The starting design is a 66-residue helical minibinder against methylated-DNA--protein-cysteine methyltransferase, a DNA repair protein, from Tephritidae.

Target sequence: MLGTKQVILKSFGNKKPVRISYGLVGSQFGDIVLGFLKDANDAICYLHFAESEDKENRTNNYESLLQKRWPNALLLEDLNQARILADRIFSKEDMILNVMVSGTPFQEAVWNELLKIPSGQTCTYGDIADRIGKPNAVRAVGTAVGSNEISIVIPCHRVVSKNGDIKYGGGRTRKINLLKYEKEKSQSGN

Starting binder sequence: NRPVESAEQRLRFAERQIVRRHELLAYYRDEGDRETFEEVRREYRDGLRKLRAAQRRLRRARAAAQ

Predicted starting complex, target first:
């Protein structure tokens, strides 16, 4: 889905965000919770698939998860801007997307390599380890891939194991559907 | 009871957010950043409204569970 080649990845470093805007928005792959920084050109800092719950009786409030992740941030709901940002994320047109990550230098090296995997293609964890110059760190690469907090835009779903084992924070079925969608679009030229 | 649990989670969220907004009011007052202070002040007042709404929601959920 995300064919944009212009993801600008920045790091919080040791800084912590003061304000995070957020919203729950629908997508063809399920509801997503977006977190983003208006003060940093709407840089995405959080994109997770929401768990399916009874709509009237949700007990795992995505706001509680955001609060747990950033206990000291102002969490400011902005559904309209979240919708606009989601429309950019799922656009077929080339877009500049800003992301803001918090990770070790190793994690950020891995995530930067994920950004180079074109839509419709996959790499193995070993391929990523080779590309960062650490061919013996395949397990650590797997951990770093799994620590990605910005699903889809940082395309951790495009990394697969050699043996066919499927792990994904948004669930196995969702990863299969994402990869299938991206493969079909790449083959049709659209 | 899921409605009570959901209302309790919303209340805890609102409580944590009002505490943080209060802290930031003090910080930006001391910094002299008047524009940001007024923005946080509006956010704090909105947080108070959300806290009161969460309290009402919890009371209603508990009454319905009787």
């Amino acid at each position: 889905m995300l064919g944009t080649k212009q993801v600008i990845l920045k790091s919080f470093g040791n800084k912590k965000p003061v304000r995070i805007s957020y919203g729950l928005v629908g997508s063809q792959f399920g509801d997503i919770v977006l977190g983003f920084l208006k003060d940093a050109n709407d840089a995405i800092c959080y994109l997770h698939f929401a768990e399916s719950e009874d709509k009237e009786n949700r007990t795992n409030n995505y706001e509680s998860l955001l609060q747990k992740r950033w206990p000291n941030a102002l969490l400011l709901e902005d559904l309209n801007q979240a919708r606009i940002l989601a429309d950019r994320i799922f656009s077929k047109e080339d877009m500049i997307l800003n992301v803001m990550v918090s990770g070790t230098p190793f994690q950020e090296a891995v995530w930067n390599e994920l950004l180079k995997i074109p839509s419709g293609q996959t790499c193995t964890y070993g391929d990523i380890a080779d590309r960062i110059g650490k061919p013996n760190a395949v397990r650590a690469v797997g951990t770093a891939v799994g620590s990605n907090e910005i699903s889809i835009v940082i395309p951790c779903h495009r990394v697969v194991s050699k043996n066919g084992d499927i792990k994904y924070g948004g669930g196995r079925t969702r990863k299969i559907n994402l990869l299938k969608y991206e493969k079909e679009k790449s083959q049709s030229g659209n | 009871n899921r409605p009570v649990e959901s209302a309790e989670q919303r209340l805890r969220f609102a409580e944590r957010q009002i505490v943080r907004r209060h802290e930031l009011l003090a910080y930006y007052r001391d910094e002299g950043d008047r524009e940001t202070f007024e923005e946080v002040r509006r956010e704090y007042r909105d947080g108070l409204r959300k806290l009161r709404a969460a309290q009402r929601r919890l009371r209603r959920a508990r009454a319905a569970a009787q």

The binder's first helix forms most of the interface. Its Phe13 lies against target Glu63, Gln67 and Leu75, and its Arg16 also rests on Gln67. Binder Gln17 hydrogen-bonds to Gln67 and to the backbone of target Ala73 and Leu75. Further along, binder Arg20, Arg21 and Leu24 gather around target Leu74, while Arg2 meets target Asn57. From the second helix, binder Glu43 forms a salt bridge with target Arg19 and touches Leu76. All structures here are computed, and effects on binding are read from those models rather than measured.

## Variant 1: L24A and T36L

Together, L24A in the first helix and T36L in the second are predicted to boost binding greatly. Binder Ala24 keeps the contact that leucine made with target Leu74, and position 36 only grazes target Arg19 with either side chain. Elsewhere, binder Phe13 gains a contact with target Tyr22. A smaller residue at 24 may let the helix settle more comfortably, though this variant does not separate the two mutations. Both enter the working design.

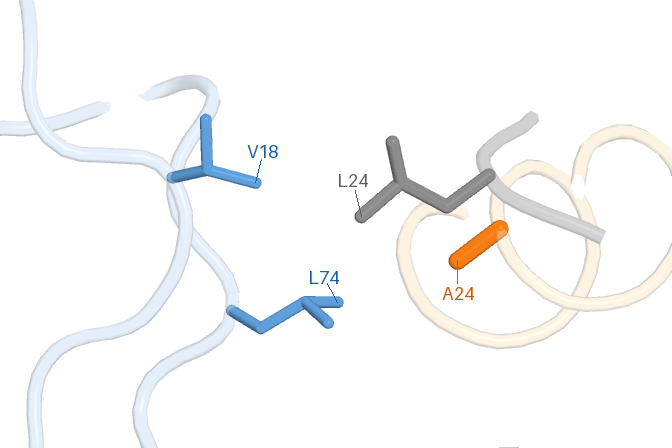
L24A beside target Val18 and Leu74, with the old side chain in gray, the new one in orange and target residues in blue. The close-ups each come from a single predicted structure, whose polar contacts are dashed; only those that persist from model to model count as bonds in the text.

## Variant 2: F13N and K50Y

With F13N and K50Y, predicted binding is sharply reduced. In the working design, binder Phe13 nestles among target Tyr22, Glu63, Gln67 and Leu75, and Lys50 on the second helix pairs with target Glu77. The variant cannot be placed reliably on the target. Asparagine lacks the ring's broad nonpolar face and tyrosine lacks the positive charge, so either could be responsible. Neither is kept.

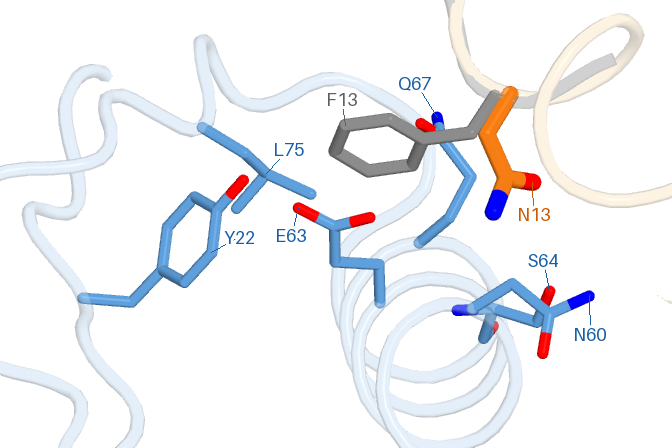
F13N laid onto the working design's pose, among target Tyr22, Glu63, Gln67 and Leu75.

## Variant 3: S6R and R21A

The first-helix pair S6R and R21A is predicted to diminish binding. Binder Ser6 rested on target Asn57, whereas Arg6 only brushes Asn57 and Asn60. Binder Ala21 still touches target Leu74 but cannot make arginine's hydrogen bond to the Leu75 backbone.

Binder Gln17 also loses its bonds to target Gln67 and Ala73, and Phe13 leaves target Tyr22. These losses seem to outweigh a new bond from binder Arg10 to target Asn60 and added packing by binder Arg20. The working design stays as it is.

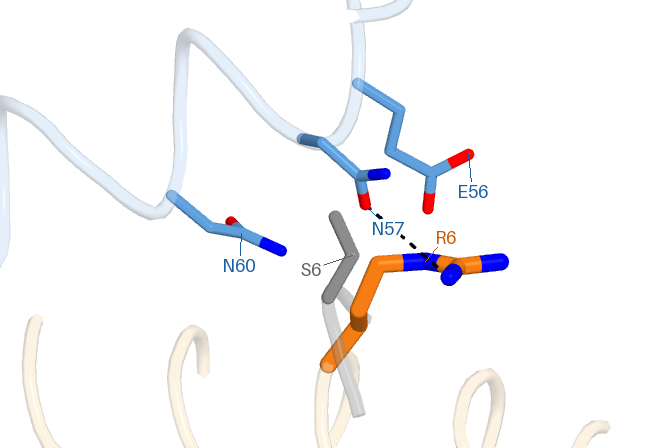
S6R near target Glu56, Asn57 and Asn60.

## Variant 4: Q17E

Q17E alone is predicted to diminish binding severely, and is set aside. Binder Gln17 sits mid-interface, hydrogen-bonding to target Gln67 and the backbone of Ala73 and Leu75. With glutamate, no dependable binding arrangement emerges. The two side chains are nearly the same shape, so the likely trouble is chemical: glutamate cannot donate hydrogen bonds, and it brings a negative charge close to backbone carbonyls.

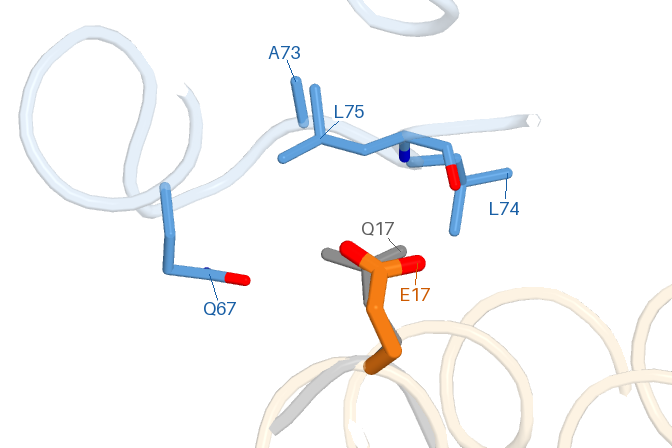
Q17E overlaid on the working design's pose, with target Gln67, Ala73, Leu74 and Leu75.

## Variant 5: R20Y and E43D

Predicted binding is much reduced by R20Y with E43D. In the working design, binder Arg20 hydrogen-bonds to the backbone of target Pro71 and lies along Asn72, while binder Glu43 reaches target Arg19 and Leu76. The variant's position is uncertain. A rigid tyrosine may suit the target loop poorly, or the shorter aspartate may fall short of the salt bridge. Both mutations are dropped.

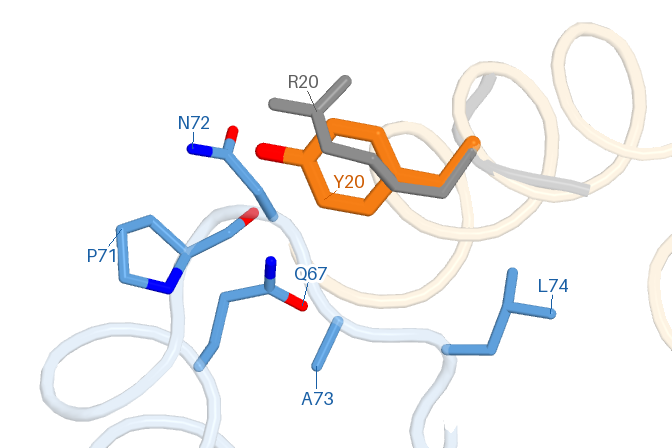
R20Y laid onto the working design's pose, by target Pro71, Asn72, Ala73 and Leu74.

## Variant 6: R10T

The first-helix mutation R10T leaves predicted binding greatly reduced and is not retained. Binder Arg10 makes only glancing contact with target Glu56, yet the threonine variant has no reliable placement. So light a contact does not explain the loss. One possibility is that a long, positive side chain complements the acidic patch around target Glu56 and Glu63.

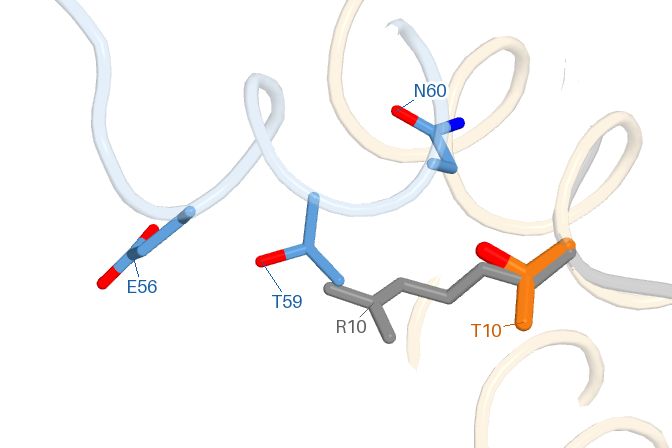
R10T on the working design's pose, near target Glu56, Thr59 and Asn60.

## Variant 7: F13A and K50A

Combining F13A and K50A is predicted to diminish binding heavily. The alanines remove both the binder ring that covers target Gln67 and Leu75 and the charge that pairs with target Glu77, and the modelled complex becomes unreliable. As in variant 2, at least one of these side chains appears important, but their shares cannot be told apart. Binder Phe13 and Lys50 stay.

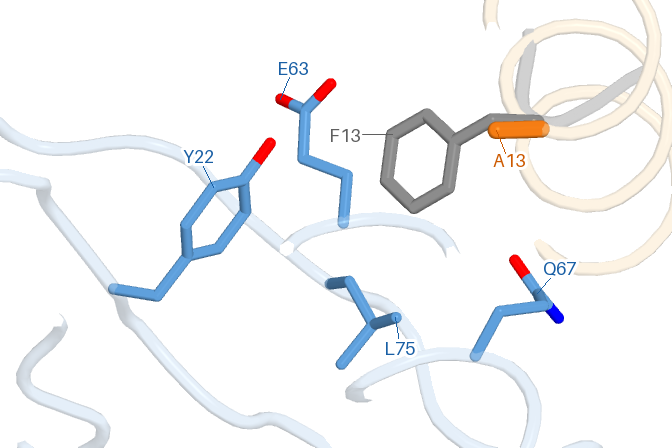
F13A superimposed on the working design's pose, with target Tyr22, Glu63, Gln67 and Leu75.

## Variant 8: Q17S

With Q17S, predicted binding is far below that of the working design, which keeps its glutamine. No convincing pose is found. Serine is neutral and can donate a hydrogen bond, but it is probably too short to span target Gln67 and the Ala73 and Leu75 backbone as binder Gln17 does. Read alongside Q17E, this suggests that the site needs both reach and amide chemistry.

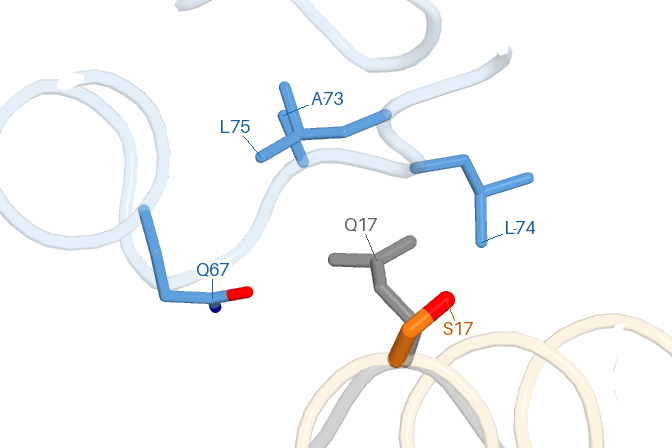
Q17S laid onto the working design's pose, facing target Gln67, Ala73, Leu74 and Leu75.

## Variant 9: R10L

R10L is predicted to diminish binding strongly and is left out. Replacing binder Arg10, which skims target Glu56, again leaves the placement unresolved. Leucine favors helices more than threonine does, so poor helix formation is unlikely to explain both results. Loss of arginine's charge or length fits both, although the contacts do not establish this.

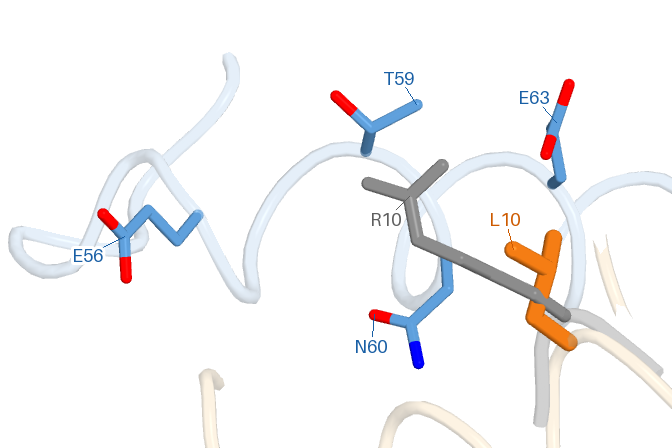
R10L overlaid on the working design's pose, near target Glu56, Thr59, Asn60 and Glu63.

## Variant 10: Q9L and Q17F

When Q9L is paired with Q17F, predicted binding is steeply reduced. Binder Gln9 had hydrogen-bonded to target Asn60, and Gln17 to target Gln67 and the nearby backbone. Neither nonpolar replacement can make those bonds, and the variant finds no trustworthy fit. Earlier results make position 17 a plausible cause, leaving the effect of Q9L unknown. Both glutamines remain.

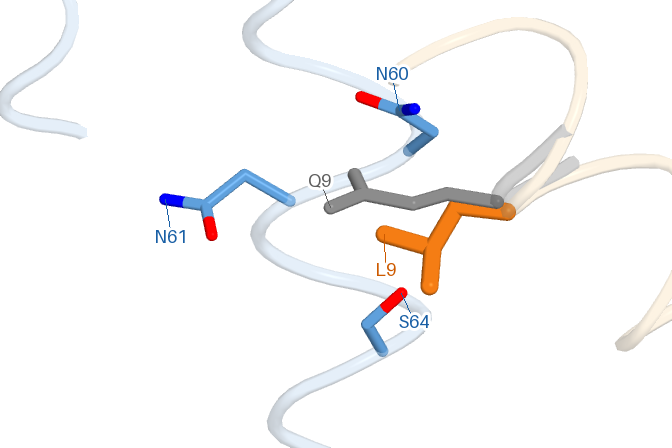
Q9L on the working design's pose, beside target Asn60, Asn61 and Ser64.

## Variant 11: R20F and R21F

The adjacent mutations R20F and R21F are predicted to diminish binding by a wide margin. Binder Arg20 and Arg21 had donated hydrogen bonds to the target backbone at Pro71 and Leu75, respectively. Phenylalanine can supply neither, but without a credible pose it is unclear whether lost bonds or ring bulk matter, or at which position. The pair is not adopted.

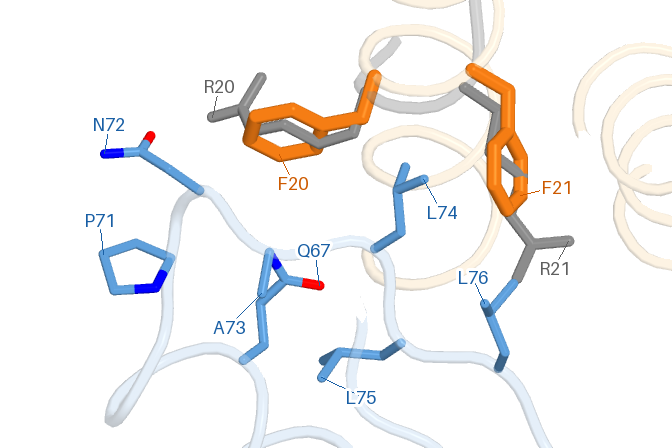
R20F and R21F laid onto the working design's pose, along target Gln67 and Pro71 through Leu76.

## Variant 12: S6N, R16I and R21F

With S6N, R16I and R21F, predicted binding is improved. Binder Asn6 touches target Asn57 more lightly than serine did, and Ile16 takes over arginine's contact with target Gln67. Binder Phe21 gives up the bond to the target's Leu75 backbone but lies across both Leu74 and Leu76, a nonpolar strand surface well suited to a ring.

Binder Tyr27 and Tyr28 now reach target Pro17. Target Gln67 bonds to the backbone of binder Phe13 instead of to Gln17, and Phe13 loses target Tyr22. No single mutation can take the credit, but tolerance of Phe21 here points toward R20F as the problem in variant 11. All three join the working design.

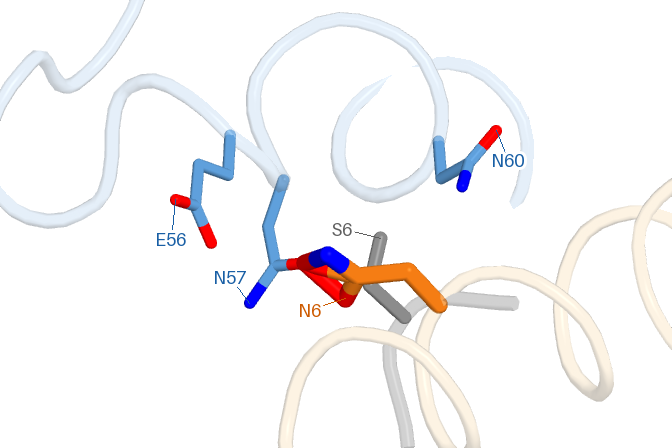
S6N beside target Glu56, Asn57 and Asn60.

## Variant 13: N6Y, I16L and F21A

N6Y, I16L and F21A together are predicted to diminish binding greatly. Binder Tyr6 lies against and hydrogen-bonds to target Asn60, replacing a faint contact with Asn57, and Leu16 still meets target Gln67. Binder Ala21 keeps target Leu74 but loses Leu76.

The binder also shifts. Its Arg10 gains a salt bridge with target Glu63 and its Arg20 packs more widely, but the contacts with target Pro17 and the backbone bond to Gln67 disappear. Both variants carrying Ala21 fare worse, which suggests that this position needs bulk, though neither isolates it. The working design is unaltered.

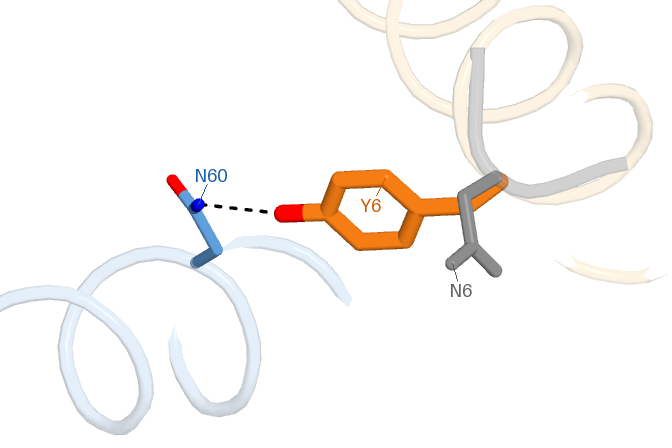
N6Y next to target Asn60, with the previous binder laid onto the new pose.

## Variant 14: N6T

Predicted binding is essentially unchanged by N6T. Binder Asn6 only grazes target Asn57, and threonine makes no consistent contact, so this edge position appears to contribute little with either residue. The working design keeps Asn6.

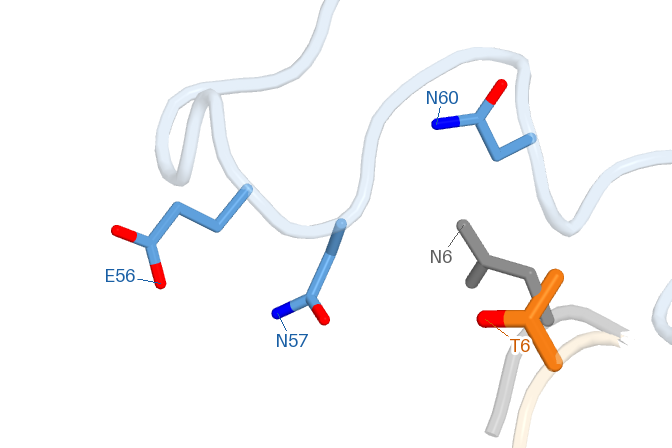
N6T near target Glu56, Asn57 and Asn60.

## Variant 15: L36T

L36T, which restores the starting residue in the second helix, is predicted to boost binding and is carried forward. Leucine and threonine both just brush target Arg19 and Asp39, so the local contacts do not explain the gain, although a small polar residue may suit those charged neighbors better.

Elsewhere, binder Arg2 gains a salt bridge with target Glu56, and Arg20 settles against target Ala73 and Leu74. The contacts with target Pro17 and the backbone bond to Gln67 are lost. The result hints that L24A drove the gain in variant 1, though the surrounding sequence now differs.

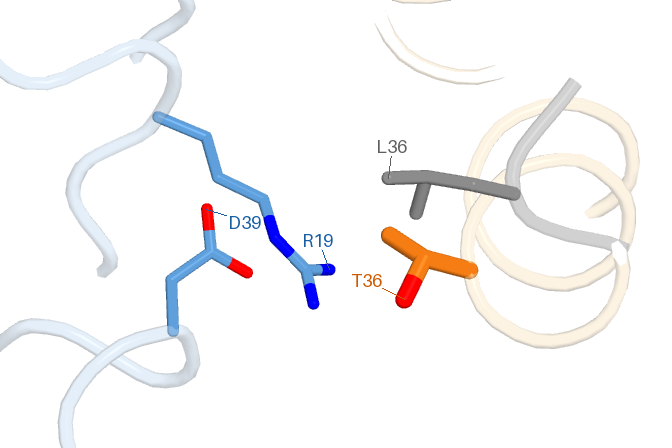
L36T beside target Arg19 and Asp39.

## The final design

Variant 15 is the best overall, with predicted binding greatly improved over the start. It differs from the starting design by S6N, R16I, R21F and L24A.

Final binder sequence: NRPVENAEQRLRFAEIQIVRFHEALAYYRDEGDRETFEEVRREYRDGLRKLRAAQRRLRRARAAAQ

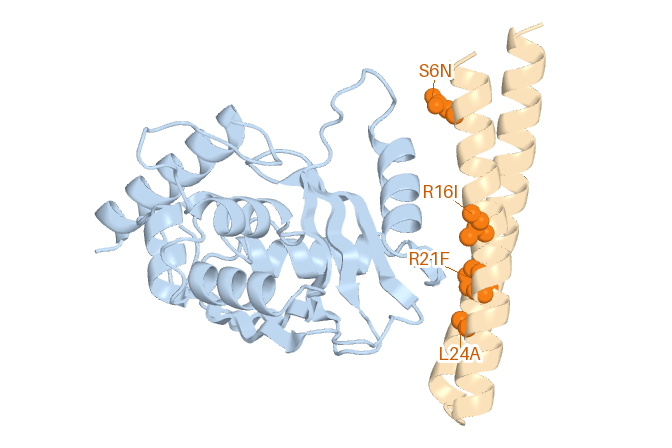
The whole final complex, with the target in pale blue, the binder in pale orange and side chains that differ from the start as orange spheres.

## What this target wants

The predictions favor a helix laid across target Gln67 and the strand from Leu74 to Leu76. Single mutations give the clearest support to binder Gln17, whose amide bonds to the target's Leu75 backbone, and binder Arg10, which bonds to target Asn60 in the final model. Threonine is also preferred to leucine at binder position 36.

Evidence from combined mutations is less direct. It favors aromatic rings at binder positions 13 and 21, arginine at 20 against the target loop, and a small residue at 24, with isoleucine accommodated at 16. Around this core, the final model pairs complementary charges: binder Arg2 with target Glu56, Glu39 with target Arg19 and Lys38, Glu43 with target Lys38, and Lys50 with target Glu77. Binder Tyr27 and Tyr28 cover target Val18, and Tyr28 hydrogen-bonds to target Arg19 and Asp39.

The predictions argue against making binder Gln17 acidic or shorter, and against exchanging Arg10 for threonine or leucine. They also disfavor removing Phe13 and Lys50 together, and the tested combinations that put a ring at 17 or 20 or an alanine at 21.